# A nanobody against a bacterial hemin receptor

The surface that this nanobody covered on the bacterial hemin receptor was largely helical, with hydrophobic side chains lying among polar and charged ones. All structures and binding effects described here were computed, and none was measured.

Target: MTPQQTELIQQSFAKVVPIADQAAVLFYDRLFEIAPDVKPMFHDADMAEQRRKLMETLGIVVTGLSRLETVLPAASALAKRHVGYGAKDEHYPIVGSALPWTLEKGLSEAWNPELADAWTTAYGTLSGYMISEAHGAQAAE

Starting nanobody: QVQLVESGGALVQPGGSLRLSCAASGFTLSGKVLRWYRQAPGKEREWVAGMMDFADYISYEDSVKGRFTISRDDARNTVYLQMNSLKPEDTAVYYCNVMDLEDYWGQGTQVTVSS

Predicted structure:
């Protein structure tokens, strides 16, 4: 992650915040379209709450990109909790496909290849870390 | 030690106003998601209002829009919920919540709206 990529992500996400709920609806619609098998994990979920949590979690991560080492302990805890929810390694690439698609639709004319690279790089780094931490937690016996 | 302490809950008449406070210790509010939830007797806890430090984003549950205002005072490390035009259905224990990928909860403060 370069400082320029961090700034691009933060500036673009600021444009998504005013339409946060709409963006979250697009994300979940896309997620369930490309991976219908994850939909049962949300069977009893309050989807309004899930949409809020998605956007809030993104906001925290985006804000913390300037000091990524400061968010890693919390990201580790989050990864370990997701194992308890039934999340699997294969779910992270699916999210990694749905999220940039959602941002492209939400940002429209502001979306470009540099921004796509920035978001893909950031998500790949975070998801790789979270997968590694989830495996570490499972091995504790 | 991270701690959130709510205060300001009271018995008020319909149409009245209250301001709830949530004093934080052990961390600062900067960069965090600030929320208020409430739980009426026999019901599940429900989200009421939230604000992010990012892009001055503030949102409210539909039934409280225009009546409640979430705010913060960074110098006092405190979150507020200003509640106006209170209705009997607003009766609940109100909980402060702060998130930075982990959730921190207060003990709650009772708000009762009754004639």
């Amino acid at each position: 992650m370069t400082p320029q990529q961090t700034e691009l992500i933060q500036q673009s996400f600021a444009k998504v915040v005013p339409i946060a709920d709409q963006a979250a609806v697009l994300f979940y619609d896309r997620l369930f379209e490309i991976a219908p098998d994850v939909k049962p994990m949300f069977h009893d979920a309050d989807m309004a709450e899930q949409r809020r949590k998605l956007m809030e979690t993104l906001g925290i991560v985006v804000t913390g990109l300037s000091r990524l080492e400061t968010v890693l302990p919390a990201a580790s805890a989050l990864a370990k909790r997701h194992v308890g929810y039934g999340a699997k390694d294969e779910h992270y690439p699916i999210v990694g496909s749905a999220l940039p698609w959602t941002l492209e639709k939400g940002l429209s004319e502001a979306w470009n290849p540099e921004l796509a690279d920035a978001w893909t790089t950031a998500y790949g780094t975070l998801s790789g870390y979270m997968i590694s931490e989830a495996h570490g937690a499972q091995a504790a016996e | 030690q991270v701690q959130l302490v709510e205060s300001g809950g009271a018995l008020v008449q319909p149409g009245g106003s209250l301001r709830l406070s949530c004093a934080a210790s052990g961390f600062t509010l900067s960069g965090k998601v600030l929320r208020w939830y409430r739980q009426a007797p026999g019901k599940e806890r429900e989200w009421v209002a939230g604000m992010m430090d990012f892009a001055d984003y503030i949102s409210y549950e539909d039934s409280v829009k225009g009546r409640f205002t979430i705010s913060r005072d960074d110098a006092r490390n405190t979150v507020y919920l200003q509640m106006n035009s209170l209705k009997p259905e607003d009766t609940a224990v109100y909980y402060c919540n702060v998130m930075d990928l982990e959730d921190y909860w207060g003990q709650g403060t009772q708000v009762t709206v009754s004639s």

Numbering runs sequentially along each chain, rather than by an antibody scheme. Each variant was made from the baseline, the best design up to that point, and compared with it. Mutations always refer to the binder.

## CDR2 and the surface around target V17

Y57->F left predicted binding about where it was. The CDR2 tyrosine had rested on target V17. Phenylalanine kept that contact and reached target A20 and M55, while binder M52 lost touch with V17. The hydroxyl appeared dispensable, but the starting design remained the baseline.

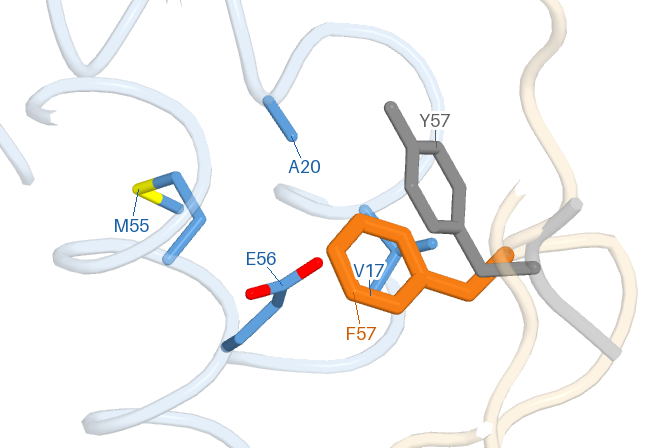
Y57->F beside target V17, A20, M55 and E56, with the old side chain in gray, the new one in orange and target residues in blue. Here and below, any dashes link polar atoms that lie close in one sampled model; the description keeps to bonds found in a majority of the models.

The computed result for F54->P was a loss of binding. The CDR2 phenylalanine had lain against target Q10, F13, A14, V17 and V62, a mostly nonpolar patch suited to a broad ring. The variant could not be placed reliably, perhaps because proline both removed that ring and constrained the loop.

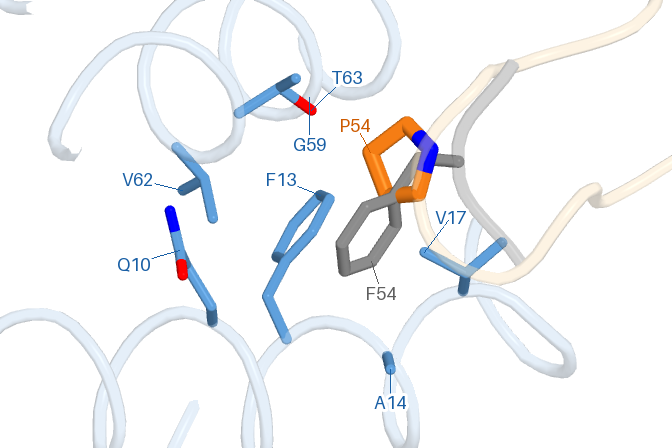
F54->P with target Q10, F13, A14, V17, V62 and T63.

Swapping in Y57->L gave a weaker predicted binder. Leucine still met target V17, but binder M52 lost that residue, and binder F54 gave up target Q10 and A14 while gaining G59. A branched side chain may have supported its neighbors less well than a flat ring.

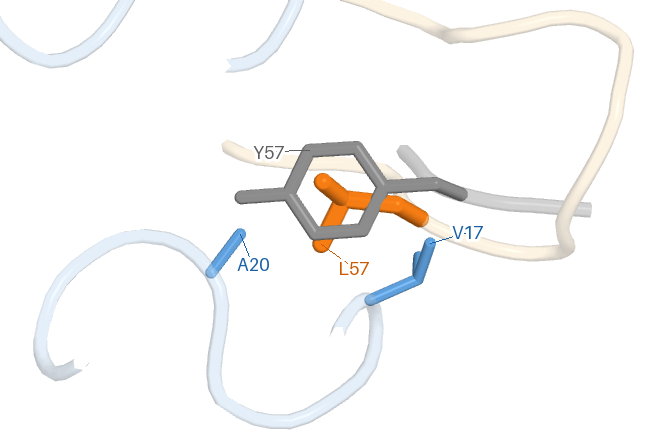
Y57->L next to target V17 and A20.

## CDR1, CDR3 and their neighbors around target I60

V33->F + L101->F brought a large drop in predicted affinity. V33 in CDR1 had touched target E56 and I60. L101 in CDR3 had nestled against target T57, I60 and A74, with a backbone hydrogen bond to R81. Crowding by the larger rings was plausible, but without a trustworthy model neither mutation could be singled out.

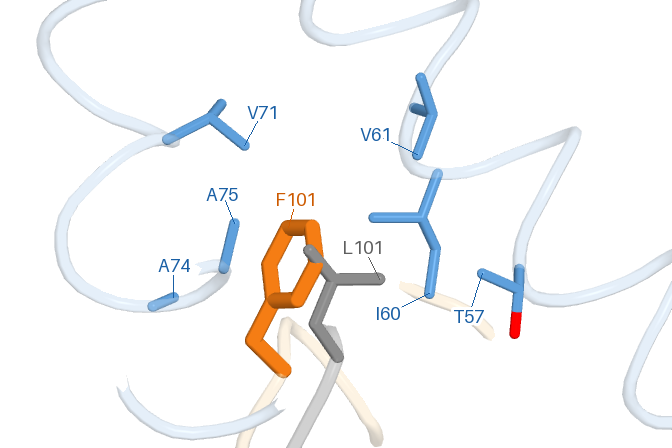
L101->F among target T57, I60, V61, V71, A74 and A75.

With D100->N + E102->L, modelled association was less favorable than for the baseline. D100 had only grazed target I60 and A74, and E102 had leaned on target A77. The pair removed negative charge from CDR3 near target R81, which may have mattered, but the variant's placement was too uncertain to tell.

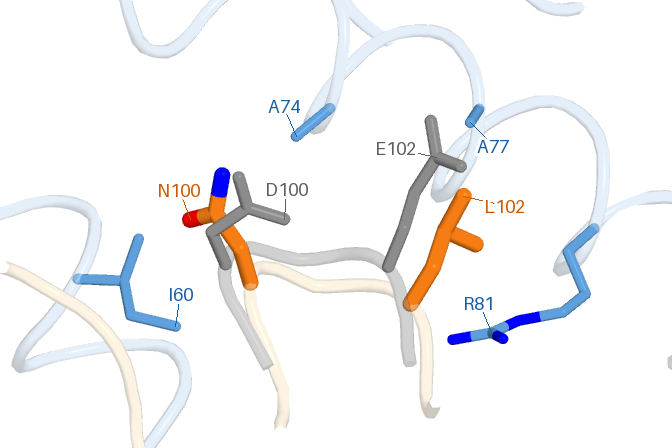
D100->N + E102->L near target I60, A74, A77 and R81.

The predicted effect of Y57->R, in CDR2, was neutral. Arginine kept the contact with target V17 and added a salt bridge to target D21. As with leucine, binder M52 lost V17 and binder F54 lost Q10 and A14, though F54 now reached target G59, I60 and T63. The new interactions may have offset the losses. The baseline was unchanged.

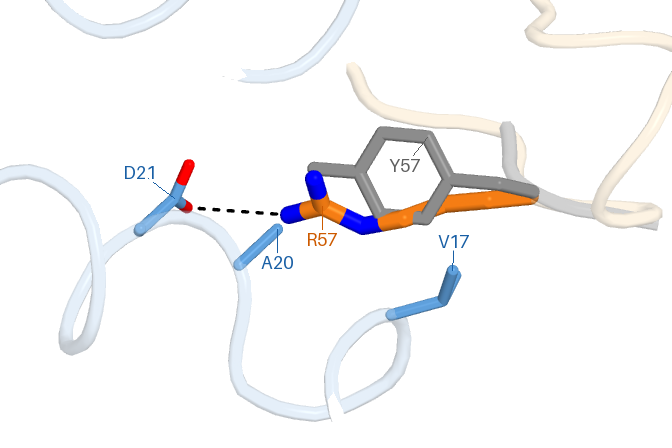
Y57->R with target V17, A20 and D21.

D100->W made predicted binding much worse. The aspartate had made only glancing contact with target I60 and A74, so its contacts did not explain the size of the loss, and no dependable complex emerged. It may have helped shape CDR3 in a way that a bulky indole could not.

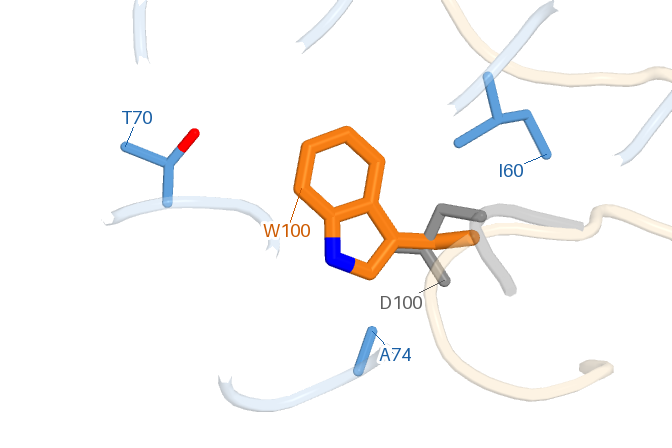
D100->W laid onto the earlier design's pose, beside target I60, T70 and A74.

For L101->K, the computed outcome was a large loss. Leucine had suited the largely nonpolar site formed by target T57, I60 and A74. Lysine would have brought a charge there, near the like-charged target R81. This remained an inference, since the variant found no convincing position.

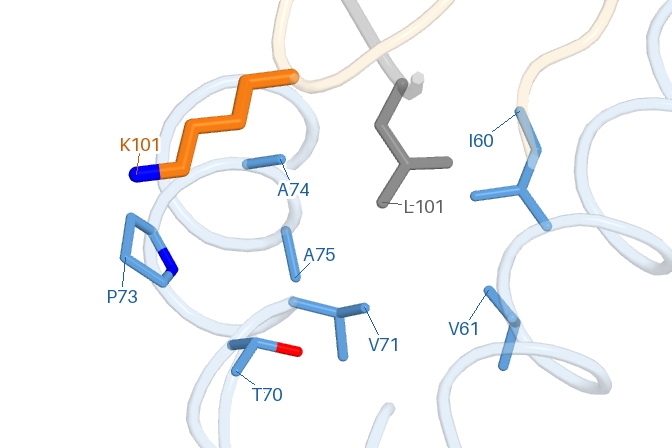
L101->K laid onto the earlier design's pose, among target I60, V61, V71, A74 and A75.

Introducing F54->S + D100->L left a far weaker predicted binder, with no reliable binding geometry. Serine removed the ring from the patch around target F13 and V17, while leucine replaced the CDR3 aspartate at the edge of target I60 and A74. Other mutations at both positions had already fared poorly, so either could have contributed.

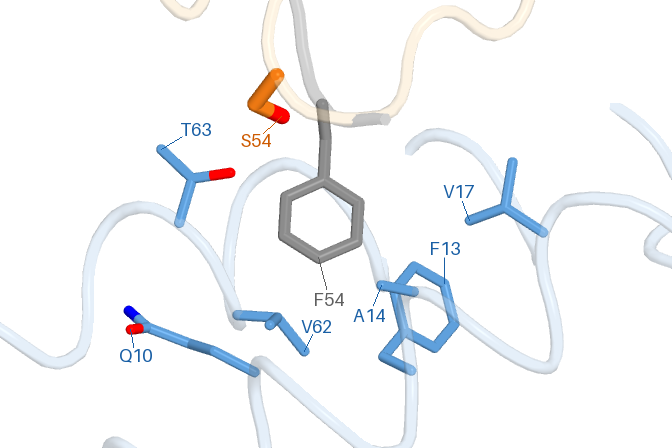
F54->S laid onto the earlier design's pose, with target Q10, F13, A14, V17, V62 and T63.

R35->P + M99->L lowered predicted affinity sharply. R35 had formed a salt bridge with target E56, and M99 in CDR3 had lain across target E56, T57 and I60. Proline could not keep that bridge and might have distorted the binder's strand, while leucine shortened the reach of position 99. The complex was poorly defined, and the effects could not be separated.

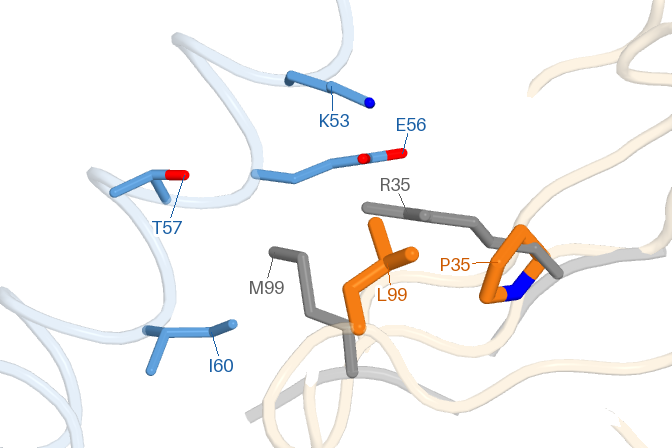
R35->P + M99->L laid onto the earlier design's pose, near target K53, E56, T57 and I60.

For the binder carrying L101->A, modelled association was strongly disfavored, again without a credible placement. Alanine could in principle keep the backbone hydrogen bond to target R81, but offered little to T57, I60 and A74. Together with the lysine result, this suggested that the site needed both hydrophobicity and enough volume.

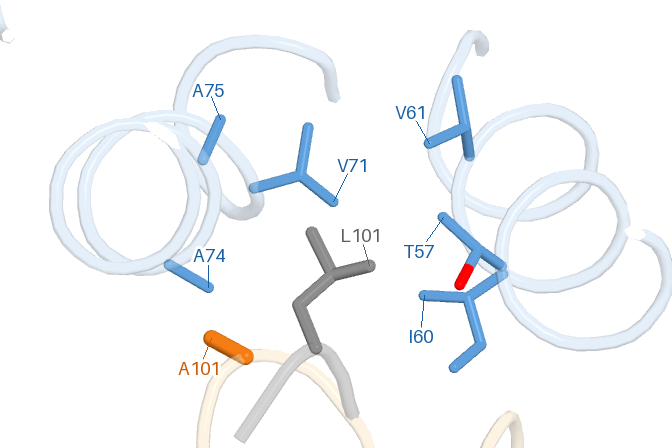
L101->A laid onto the earlier design's pose, among target T57, I60, V71 and A74.

The predicted effect of G31->D + M99->W was strongly positive. Methionine had touched target E56, T57 and I60. Tryptophan lay against K53 and I60 and hydrogen-bonded to T57, while binder M52 lost its contact with target E56. In CDR1, glycine had skimmed target I60, and aspartate only skimmed I60 and T63.

An indole offers both a broad face and a hydrogen-bond donor, which suited this mixed surface. That made W99 the likelier contributor, although this variant did not isolate it. Both mutations entered the baseline.

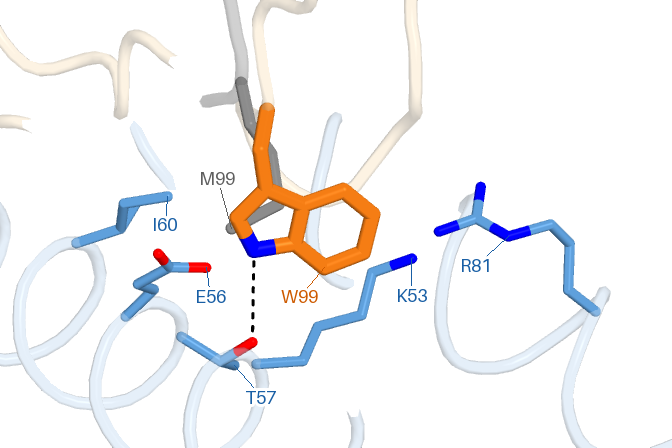
M99->W with target K53, E56, T57, I60 and R81.

## Where CDR1 and CDR2 met the target

V33->F, on its own, improved predicted binding. Valine had touched target E56 and I60, whereas phenylalanine touched only E56. However, binder M52 gained target I60 and T63, and binder F54 exchanged target V62 for T63. The ring may therefore have helped by repositioning CDR2.

The mutation was carried forward. Its success cast suspicion on L101->F in the earlier pair, although the background had changed since then.

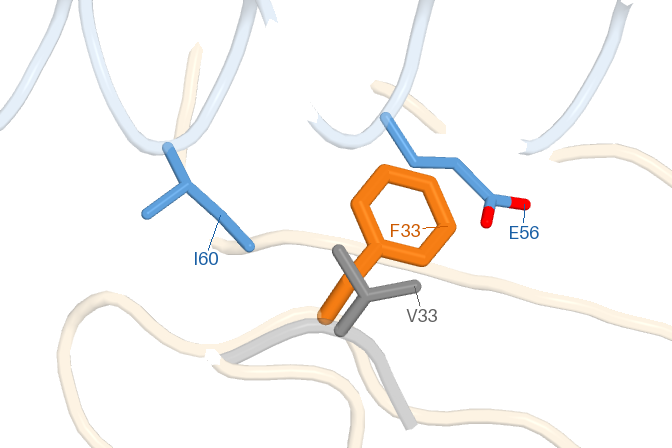
V33->F beside target E56 and I60.

The computed verdict on M52->V was a large loss. In this baseline, the CDR2 methionine stretched across target G59, I60 and T63. Glycine leaves a shallow hollow on a helix, which a long, flexible side chain can fill. Valine was probably too short, though no well-supported complex was obtained to confirm it.

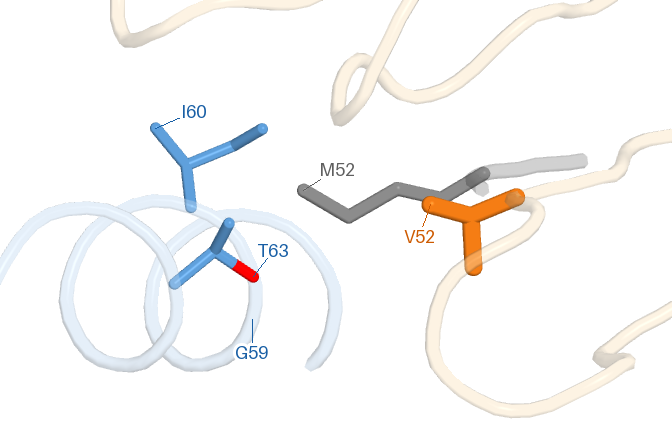
M52->V with target G59, I60 and T63.

Swapping in D31->S gave an about equally good predicted binder. D31 had by now formed a salt bridge with R67, in a target loop, while serine merely brushed target I60 and T63. The bridge thus seemed to add little, further pointing to W99 as the source of the earlier gain. The baseline kept D31.

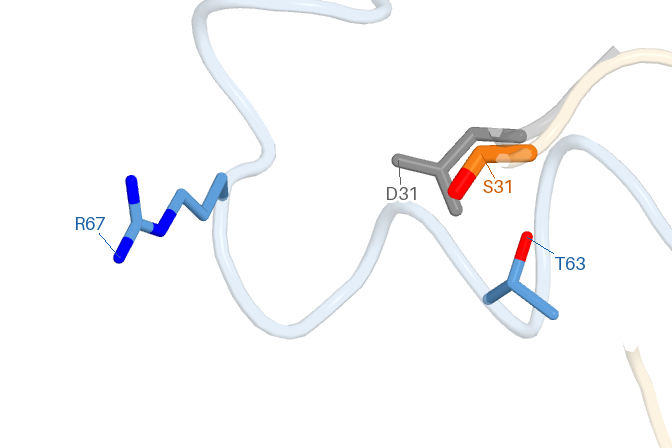
D31->S near target T63 and R67.

F33->V + Y57->L cut predicted affinity steeply. Valine regained target I60 alongside E56, but binder M52 shifted from target G59, I60 and T63 to E56. Tyrosine had covered target F13, V17, A20 and M55, whereas leucine kept only V17, and binder F54 picked up target G59. Valine at 33 and leucine at 57 had each been the poorer choice in earlier comparisons, so both probably contributed.

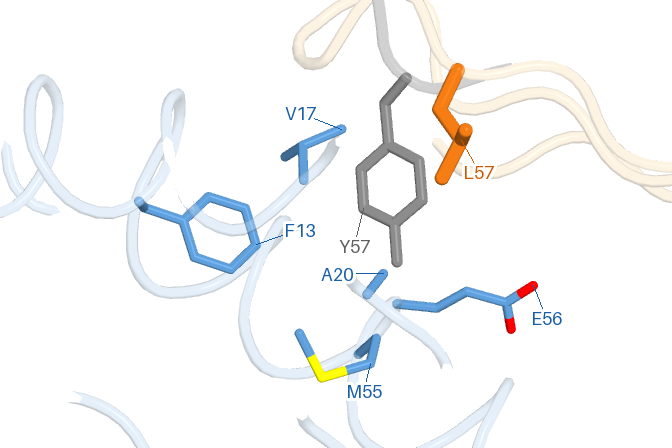
Y57->L with target F13, V17, A20, M55 and E56.

## What the target favored

The best design carried G31->D + V33->F + M99->W. It was predicted to bind far better than the start, with a confidently modelled interface.

Final nanobody: QVQLVESGGALVQPGGSLRLSCAASGFTLSDKFLRWYRQAPGKEREWVAGMMDFADYISYEDSVKGRFTISRDDARNTVYLQMNSLKPEDTAVYYCNVWDLEDYWGQGTQVTVSS

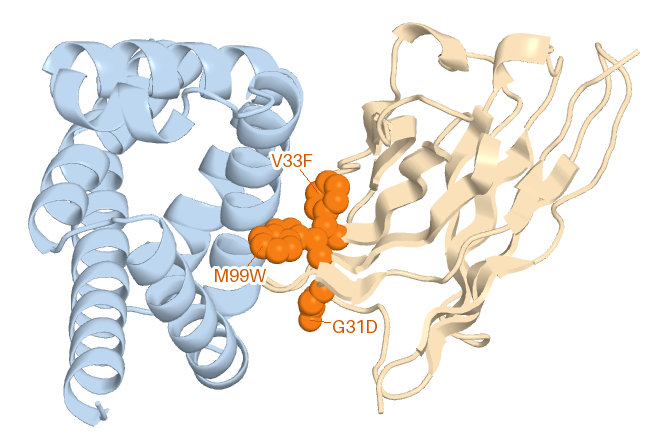
The final complex, with the target in pale blue, the binder in pale orange and side chains that differ from the start as orange spheres.

The predictions favored hydrophobic coverage around target I60: leucine at binder position 101, a long methionine at 52, and tryptophan at 99, which also hydrogen-bonded to target T57. Phenylalanine at 33, against target E56, appeared to help arrange CDR2. The patch around target F13 and V17 favored keeping F54, with a ring or an arginine at 57.

Polar contacts completed the interface. Binder R35 paired with target E56, Y37 hydrogen-bonded to target E49 and D103 paired with target K53, while binder W47 rested on target R52. None of these positions was tested alone. Position 31 accepted either aspartate or serine.

The predictions argued against shrinking or charging L101, shortening M52, and placing proline at 54, leucine at 57 or tryptophan at 100. They favored leaving D100 in place, even though it made little contact with the target.